# Interface mutations in a minibinder against Bacillus subtilis single-stranded DNA-binding protein B

Target sequence: MFNQVMLVGRLTKDPDLRYTSAGAAVAHVTLAVNRSFKNASGEIEADYVNCTLWRKTAENTALYCQKGSLVGVSGRIQTRSYENEEGVNVYVTEVLADTVRFMDPKPREKAAD

Starting binder sequence: GYVDLFDGEEADFAPYNYFLAFLRENAGRMSRRERRREIRAFIRFLQRLIRQAERLLRDPGLEPGVRSFIQDLLDAYRRMLRRARRLLQ

Predicted starting complex, target first:
Amino acid sequence: MFNQVMLVGRLTKDPDLRYTSAGAAVAHVTLAVNRSFKNASGEIEADYVNCTLWRKTAENTALYCQKGSLVGVSGRIQTRSYENEEGVNVYVTEVLADTVRFMDPKPREKAAD
Amino acid sequence: GYVDLFDGEEADFAPYNYFLAFLRENAGRMSRRERRREIRAFIRFLQRLIRQAERLLRDPGLEPGVRSFIQDLLDAYRRMLRRARRLLQ
Repeated sequence: MFNQVMLVGRLTKDPDLRYTSAGAAVAHVTLAVNRSFKNASGEIEADYVNCTLWRKTAENTALYCQKGSLVGVSGRIQTRSYENEEGVNVYVTEVLADTVRFMDPKPREKAAD
Repeated sequence: GYVDLFDGEEADFAPYNYFLAFLRENAGRMSRRERRREIRAFIRFLQRLIRQAERLLRDPGLEPGVRSFIQDLLDAYRRMLRRARRLLQ
């Protein structure tokens, strides 16, 4: 019952907007979320979080975002399952987004400085 | 510029609205004591979200857009907390 996630990260690819047979917009995106600490090699690793967007959220994300866009996501954890080609159930954990907020990222071209 | 890709108070209040739906769906199966226990548990949940957002906002290195997003979530959690407390009245 208590299920809330807040994430800030970058899209790993351009959103791919699709529509179900019932006409509902849907997009599945992956968000790269940097960890707040460095690993033993001094590098910051990322967690890759699958997010499902529906209706206006999906459409707006596809309209305003692209690979590398910095977005804020507020939503809830959801699981779903499917049967793979071998007949085995595969469970997927993802974030069902309630809100996606396009951050005003500074897409900085490298300046001549 | 911060851009809100989904406009609406209901999206910002999703945790509160889900909790209200839970209370409505279970009204016939909950005593008054059980209902108040669930409301107090939700209040504690919101307080944890608030503390987490406040902790994140202490980072002076946050990008301004990220700071603004977290601040907006914090403001929403505080409004939900006030509403949740009224459920105990």

The site on the target, single-stranded DNA-binding protein B, centres on a β-sheet where hydrophobic Met6 and Val8 accompany charged Arg76, Asp98 and Arg101. It extends to the target's N-terminal Met1 and Phe2 and to a helix bearing Lys56, Asn60 and Tyr64. The 89-residue binder initially covers the sheet and N-terminus with three helices, while its own N-terminal loop reaches the target helix.

All structures and effects on binding are computed rather than measured, and reflect how a predictive model judges the interface. Each design mutates the incumbent, the best binder so far.

## The binder loop and the helices over the sheet

Design 1 combines Phe6 to Thr with Leu73 to His, and the modelled interaction gets stronger. In the loop, Phe6 rests against target Lys56, whereas Thr6 meets target Thr99 and hydrogen-bonds to the backbone of Val100. In helix 3, histidine keeps leucine's contact with target Met6 and adds a hydrogen bond to Ser74. Both mutations supply polar partners for the sheet, so either could account for the gain. Both are carried forward.

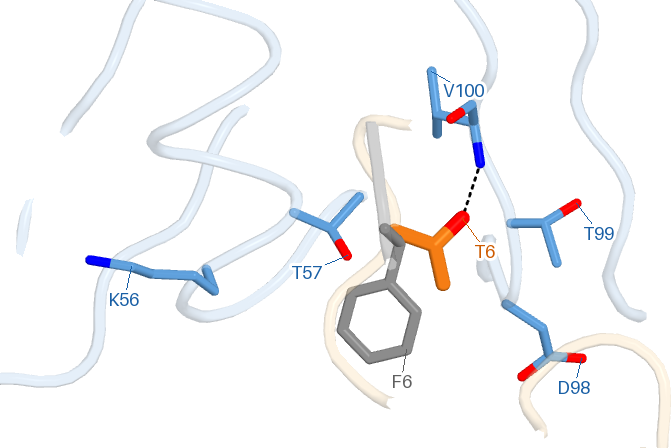
Phe6 to Thr, with the old side chain in gray, the new one in orange, and target Lys56, Thr57, Asp98, Thr99 and Val100 in blue. Only one of the repeated predictions is pictured each time, with dashes for its possible hydrogen bonds; the discussion ignores those that don't recur across predictions.

Design 2 changes Ala14 to Arg in helix 1, which weakens the modelled interaction. Alanine already touches target Asp98, and arginine adds a salt bridge to it. However, binder Tyr18 shifts its hydrogen bond from target Asp98 to Arg76, and binder Leu5 loses its backbone bond to target Asn60. The new charge pair may displace more than it contributes.

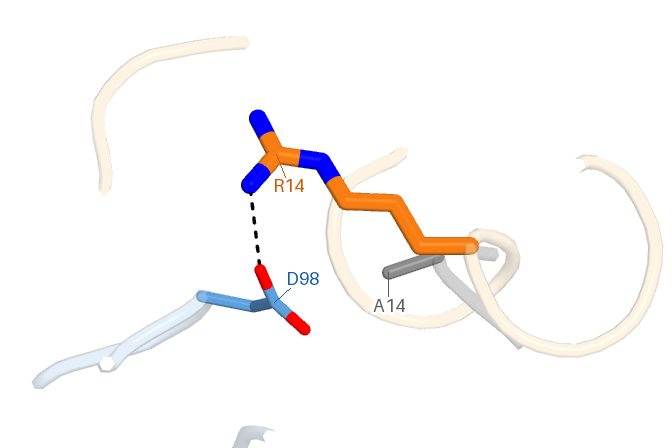
Ala14 to Arg beside target Asp98.

With Thr6 to Tyr, design 3 has a weaker modelled interaction than the incumbent. Threonine's contact with target Thr99 and bond to Val100 give way to a glancing contact with Asp98, and binder Val3 loses its backbone pairing with target Phe102. Since phenylalanine also lacks the Val100 bond, a large ring here probably hinders the loop from lying along the target strand.

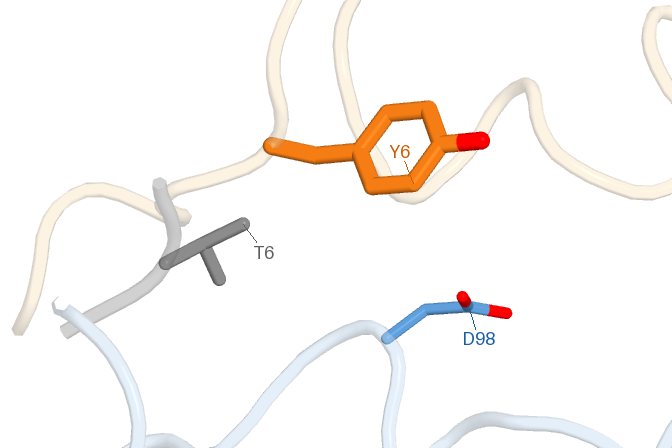
Thr6 to Tyr near target Asp98, with the old binder superimposed on the new pose.

Design 4 pairs Tyr18 to Arg with Phe19 to Asn in helix 1, and the modelled interaction becomes far weaker. In the incumbent, Tyr18 lies against target Arg76 and hydrogen-bonds to Asp98, while Phe19 covers target Met1 and Phe2. The mutant cannot be placed reliably, so its contacts are unknown. Loss of hydrophobic cover is a plausible cause, but this design does not separate the two mutations.

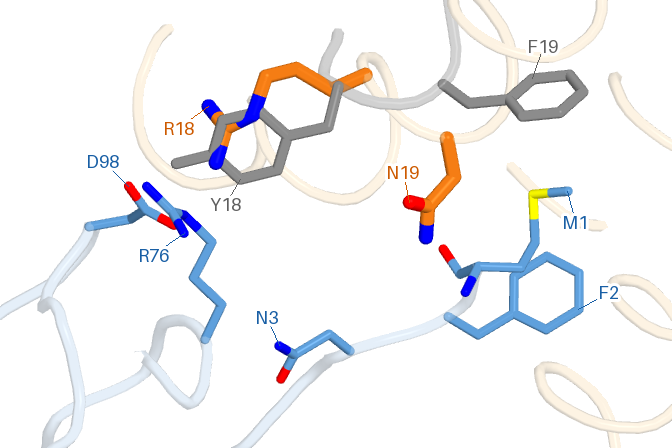
Tyr18 to Arg and Phe19 to Asn, with target Met1, Phe2, Asn3, Arg76 and Asp98.

In design 5, Val3 to Leu and Leu49 to Ala together weaken the modelled interaction. Leu3 reproduces valine's contacts with target Tyr64 and Phe102, whereas the short Ala49 in helix 2 gives up leucine's contact with target Gln4. The bond from binder Leu5 to target Asn60 also disappears. The larger loop residue seems to offer little in return for these losses.

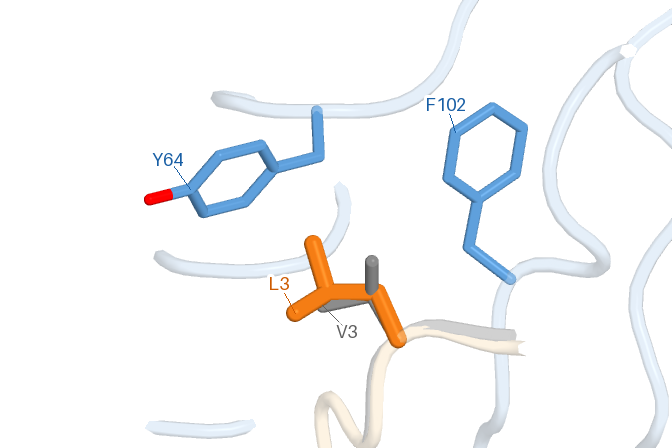
Val3 to Leu beside target Tyr64 and Phe102.

## Around target Asp98, Thr99 and Arg101

Design 6 changes Asp12 to Tyr in helix 1, and the modelled interaction gets much stronger. Aspartate forms a salt bridge with target Arg101; tyrosine instead hydrogen-bonds to that arginine and lies against Thr99. Binder His73 also gains a hydrogen bond to target Thr99. A ring tipped with a hydroxyl apparently suits this spot by covering surface while retaining a polar link. This design becomes the incumbent.

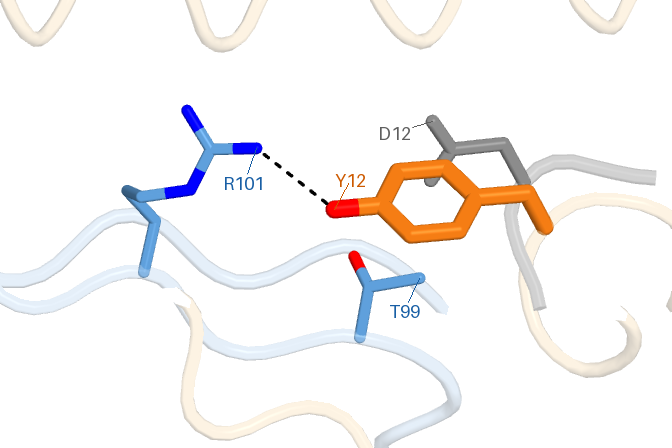
Asp12 to Tyr with target Thr99 and Arg101.

Asp4 to Asn, in design 7, makes the modelled interaction weaker. The loop aspartate rests against target Arg101 and forms a salt bridge with it, but asparagine only grazes that residue and Val100. Binder Asp7 also loses its backbone bond to target Thr57. Because the two side chains are similar in size, the missing charge is the likely cause.

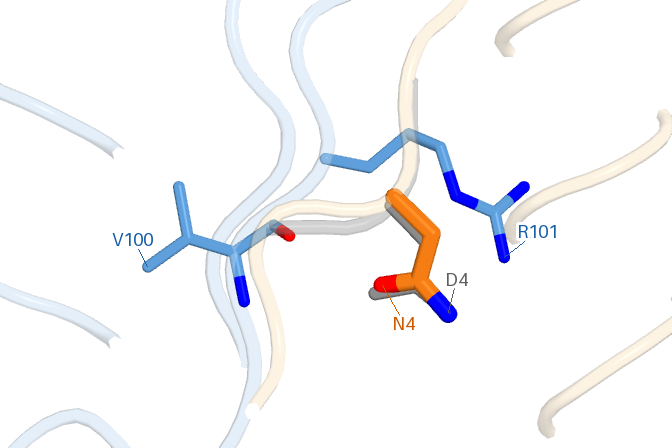
Asp4 to Asn near target Val100 and Arg101.

Design 8 combines Tyr18 to Arg with Ala41 to Arg, giving a stronger modelled interaction. Arg18 replaces tyrosine's hydrogen bond to target Asp98 with a salt bridge, although it sits near the like charge of target Arg76. In helix 2, Arg41 touches target Phe2 as alanine does. Neither mutation can be credited alone, and both are kept. That Arg18 is tolerated here points to Phe19 to Asn as the likelier liability in design 4.

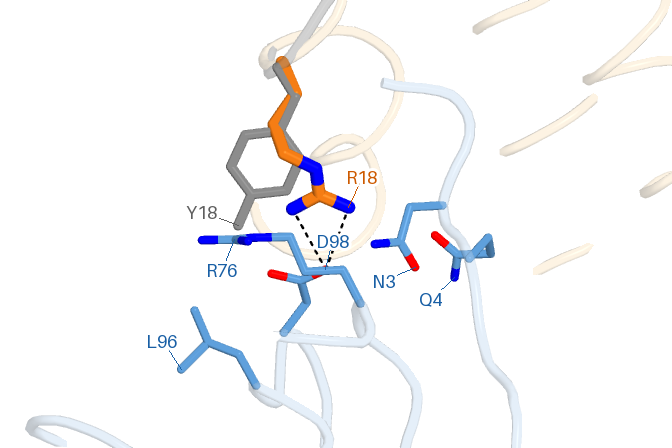
Tyr18 to Arg among target Asn3, Gln4, Arg76, Leu96 and Asp98.

When design 9 changes Tyr12 to Pro, the modelled interaction weakens sharply. Proline still touches target Thr99 but offers no hydrogen bond to Arg101. Binder His73 loses its bond to target Thr99, and binder Ala14 leaves target Asp98. Lacking a backbone amide hydrogen, proline may also disturb helix 1.

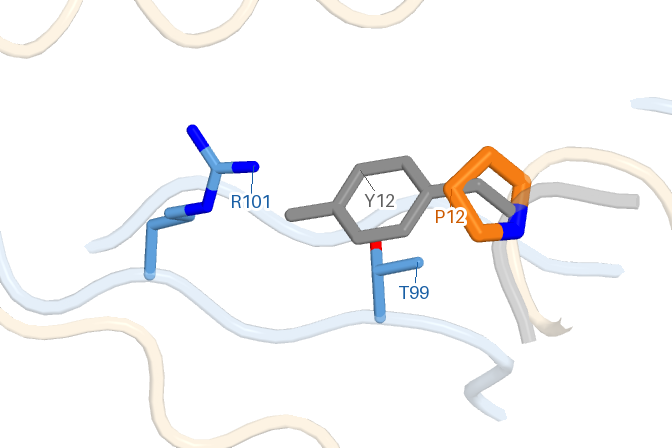
Tyr12 to Pro with target Thr99 and Arg101.

## The binder loop and neighbouring helix 1

Design 10 introduces Leu5 to Tyr and Asp7 to Glu, and the modelled interaction is much weaker. Leu5 nestles among target Asn60, Thr61, Tyr64, Val100 and Phe102 and pairs with the Val100 backbone. Tyr5 shifts toward target Lys56 and Thr57, while Glu7 bonds to Thr57 but drops aspartate's contact with Lys56. Binder positions 3, 5 and 6 all lose their backbone pairing with the target strand, which the new hydrogen bonds apparently cannot replace.

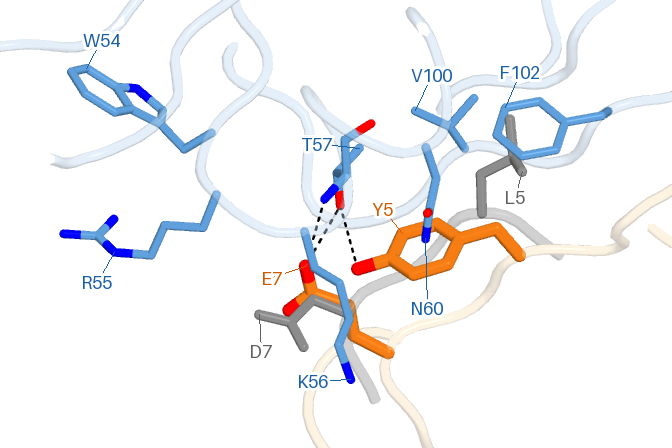
Leu5 to Tyr and Asp7 to Glu, with target residues including Lys56, Thr57, Asn60, Val100 and Phe102.

Val3 to Ile and Asp4 to Asn leave design 11 with a weaker modelled interaction. Isoleucine preserves valine's contacts with target Tyr64 and Phe102. Asn4 now hydrogen-bonds to target Arg101, but the salt bridge is again absent. The result agrees with design 7, though a cost from isoleucine cannot be excluded.

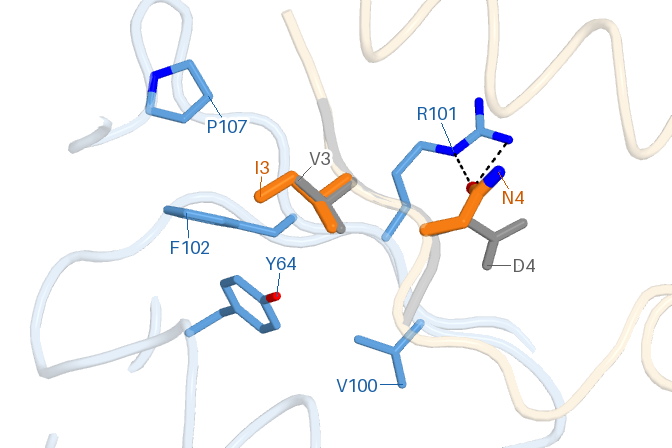
Val3 to Ile and Asp4 to Asn, with target Tyr64, Val100, Arg101, Phe102 and Pro107.

Design 12 makes Asp4 to Glu and Pro15 to Gln, and the modelled interaction weakens slightly. Glutamate retains the salt bridge to target Arg101 without aspartate's close packing. In helix 1, where proline only brushes target Gln4, glutamine hydrogen-bonds to it and to the Asn3 backbone. Binder Phe19, however, loses target Phe2. The added polar contacts may fall just short of offsetting the lost packing.

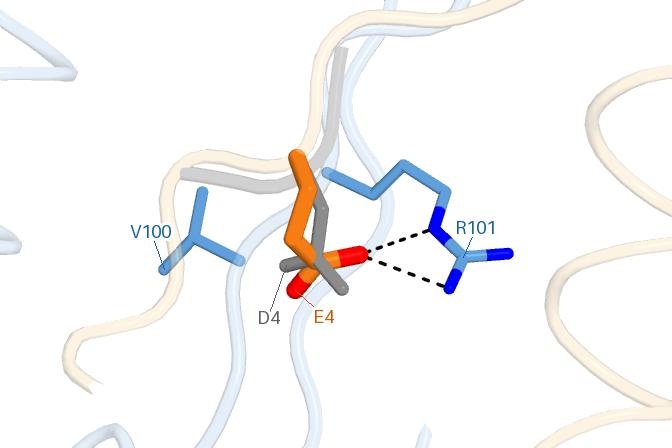
Asp4 to Glu beside target Val100 and Arg101.

Leu5 to Phe, in design 13, leaves the modelled interaction essentially unchanged. Phenylalanine contacts the same pocket residues as leucine and keeps the pairing with target Val100, while its other backbone bond moves from target Asn60 to Thr57. The pocket seems to accept a larger nonpolar group without rewarding it, and the incumbent retains leucine.

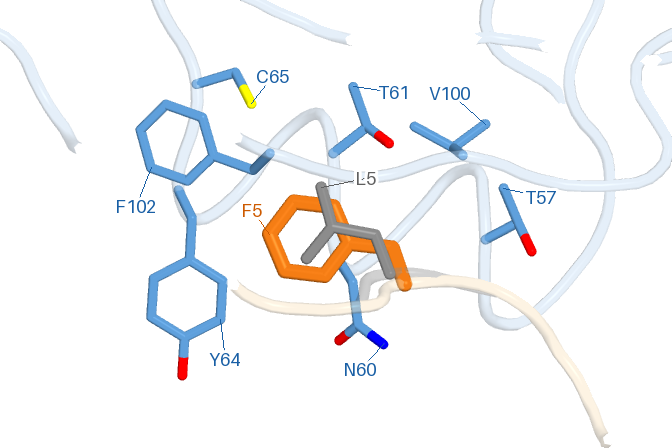
Leu5 to Phe among target residues including Thr57, Asn60, Thr61, Tyr64, Val100 and Phe102.

Design 14 couples Tyr12 to Glu with Arg41 to Glu, greatly weakening the modelled interaction. Glu12 touches target Thr99 and forms a salt bridge with Arg101, and Glu41 still meets target Phe2. Yet binder Asp4 loses its own bridge to target Arg101, and binder His73 its bond to target Thr99. The carboxylates at positions 4 and 12 may compete for one arginine, although the charge reversal at position 41 could also contribute.

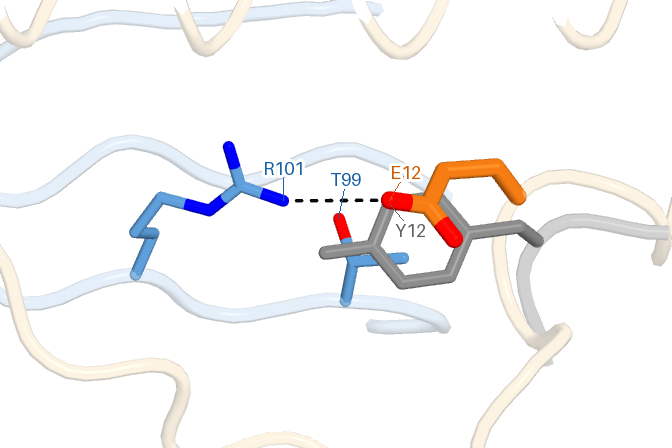
Tyr12 to Glu with target Thr99 and Arg101.

## Helix 3 and the surrounding contacts

In design 15, Val66 to Trp weakens the modelled interaction. Valine in helix 3 touches target Val8 and Met103; tryptophan keeps both and reaches Leu70, Val71, Gly72 and Arg101 as well. Meanwhile, binder Phe69 loses target Met103, and binder Thr6 loses its backbone pairing with target Val100. The bulky ring may gain its contacts by unsettling better ones.

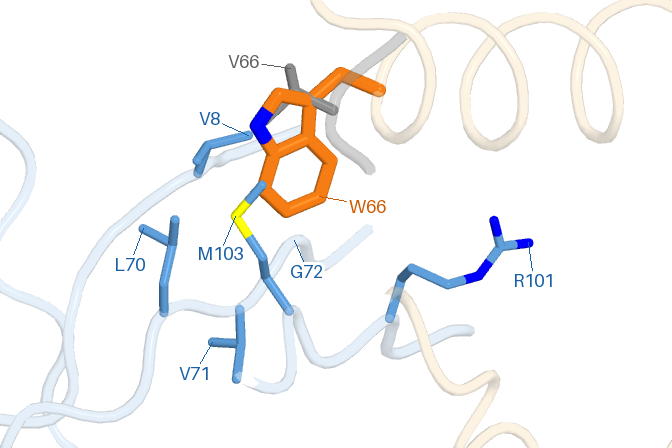
Val66 to Trp with target Val8, Leu70, Val71, Gly72, Arg101 and Met103.

Design 16 changes Phe69 to Gln, and the modelled interaction gets far weaker. The phenyl ring spans target Met6, Val8, Gly72, Val73, Arg101 and Met103. Glutamine hydrogen-bonds to the target's Gly72 backbone but no longer reaches Met6, Val8 or Val73, suggesting that hydrophobic cover of the sheet matters more here than an added polar bond.

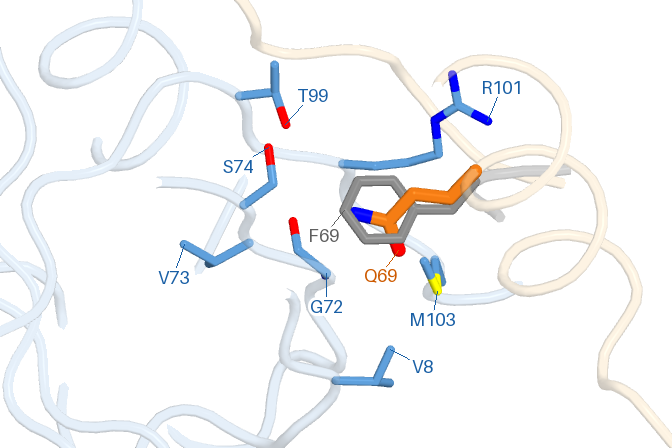
Phe69 to Gln with target residues including Val8, Gly72, Val73, Arg101 and Met103.

With Leu5 to Pro and His73 to Val, design 17 shows a weaker modelled interaction. Proline vacates leucine's pocket and makes no lasting target contact, while binder Val3 and Asp4 lose their bonds to target Phe102 and Arg101. Valine at binder position 73 keeps target Met6 but cannot make histidine's hydrogen bonds to Ser74 and Thr99. Either set of losses could explain the result.

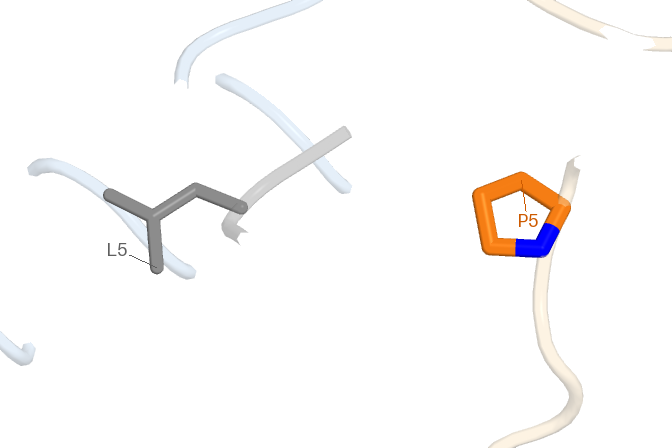
Leu5 to Pro, with the old binder superimposed on the new pose and no target residue near enough to draw.

Design 18 combines Arg18 to Glu with Ser68 to Trp, and the modelled interaction weakens. Glu18 exchanges the salt bridge to target Asp98 for one to Arg76, removing the like-charge pairing. In helix 3, Trp68 lies against target Arg101, which serine scarcely reaches. Binder Leu49 loses target Gln4, but the changes otherwise look favorable and do not readily explain the outcome.

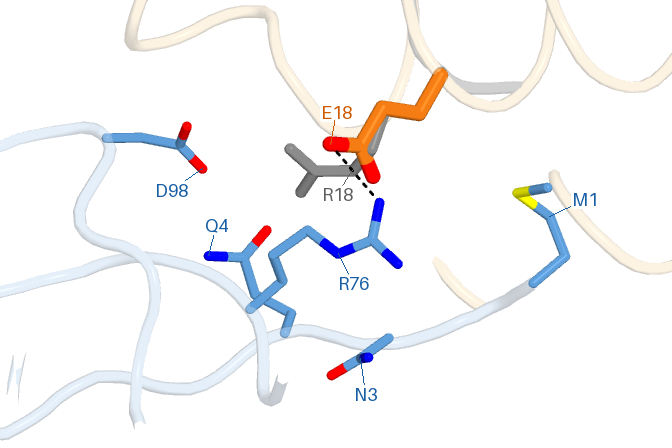
Arg18 to Glu with target Met1, Asn3, Gln4, Arg76 and Asp98.

## The whole interface

The overall best is design 8, which carries Phe6 to Thr, Asp12 to Tyr, Tyr18 to Arg, Ala41 to Arg and Leu73 to His. Its modelled interaction is far stronger than the starting binder's, and its interface is predicted with confidence.

Final binder sequence: GYVDLTDGEEAYFAPYNRFLAFLRENAGRMSRRERRREIRRFIRFLQRLIRQAERLLRDPGLEPGVRSFIQDHLDAYRRMLRRARRLLQ

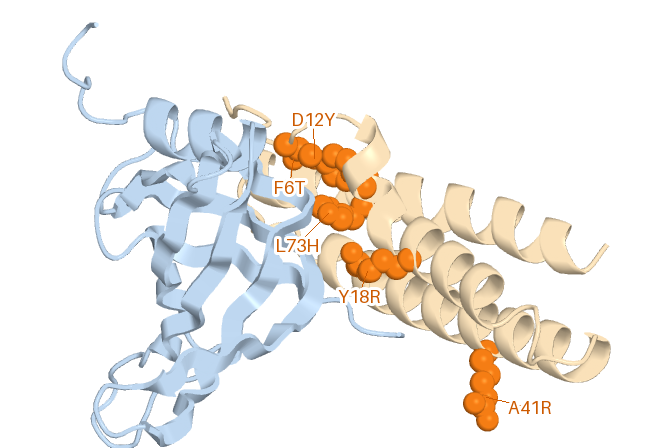
The final complex, with the target in pale blue, the binder in pale orange and side chains that differ from the start as orange spheres.

The predictions favor a binder loop that pairs its backbone with target Val100 and Phe102. That arrangement is best served by valine at binder position 3, an acidic residue at 4 facing target Arg101, leucine or phenylalanine at 5, and a small hydroxyl-bearing residue at 6.

On the binder helices, the clearest predicted preferences are tyrosine at 12, linking target Thr99 and Arg101, and phenylalanine at 69, covering the hydrophobic sheet. Evidence from paired mutations also supports histidine at 73 for target Ser74 and Thr99, arginines at 18 and 41, and hydrophobic residues at 19 and 49 against the target's N-terminal segment.

The predictions disfavor proline at binder positions 5 and 12, tyrosine at 5 and 6, tryptophan at 66, and polar replacements for Phe19 or Phe69, though some of these appear only in pairs. Above all, they argue against adding salt bridges or bulk at the expense of the loop's backbone pairing and the contacts already in place.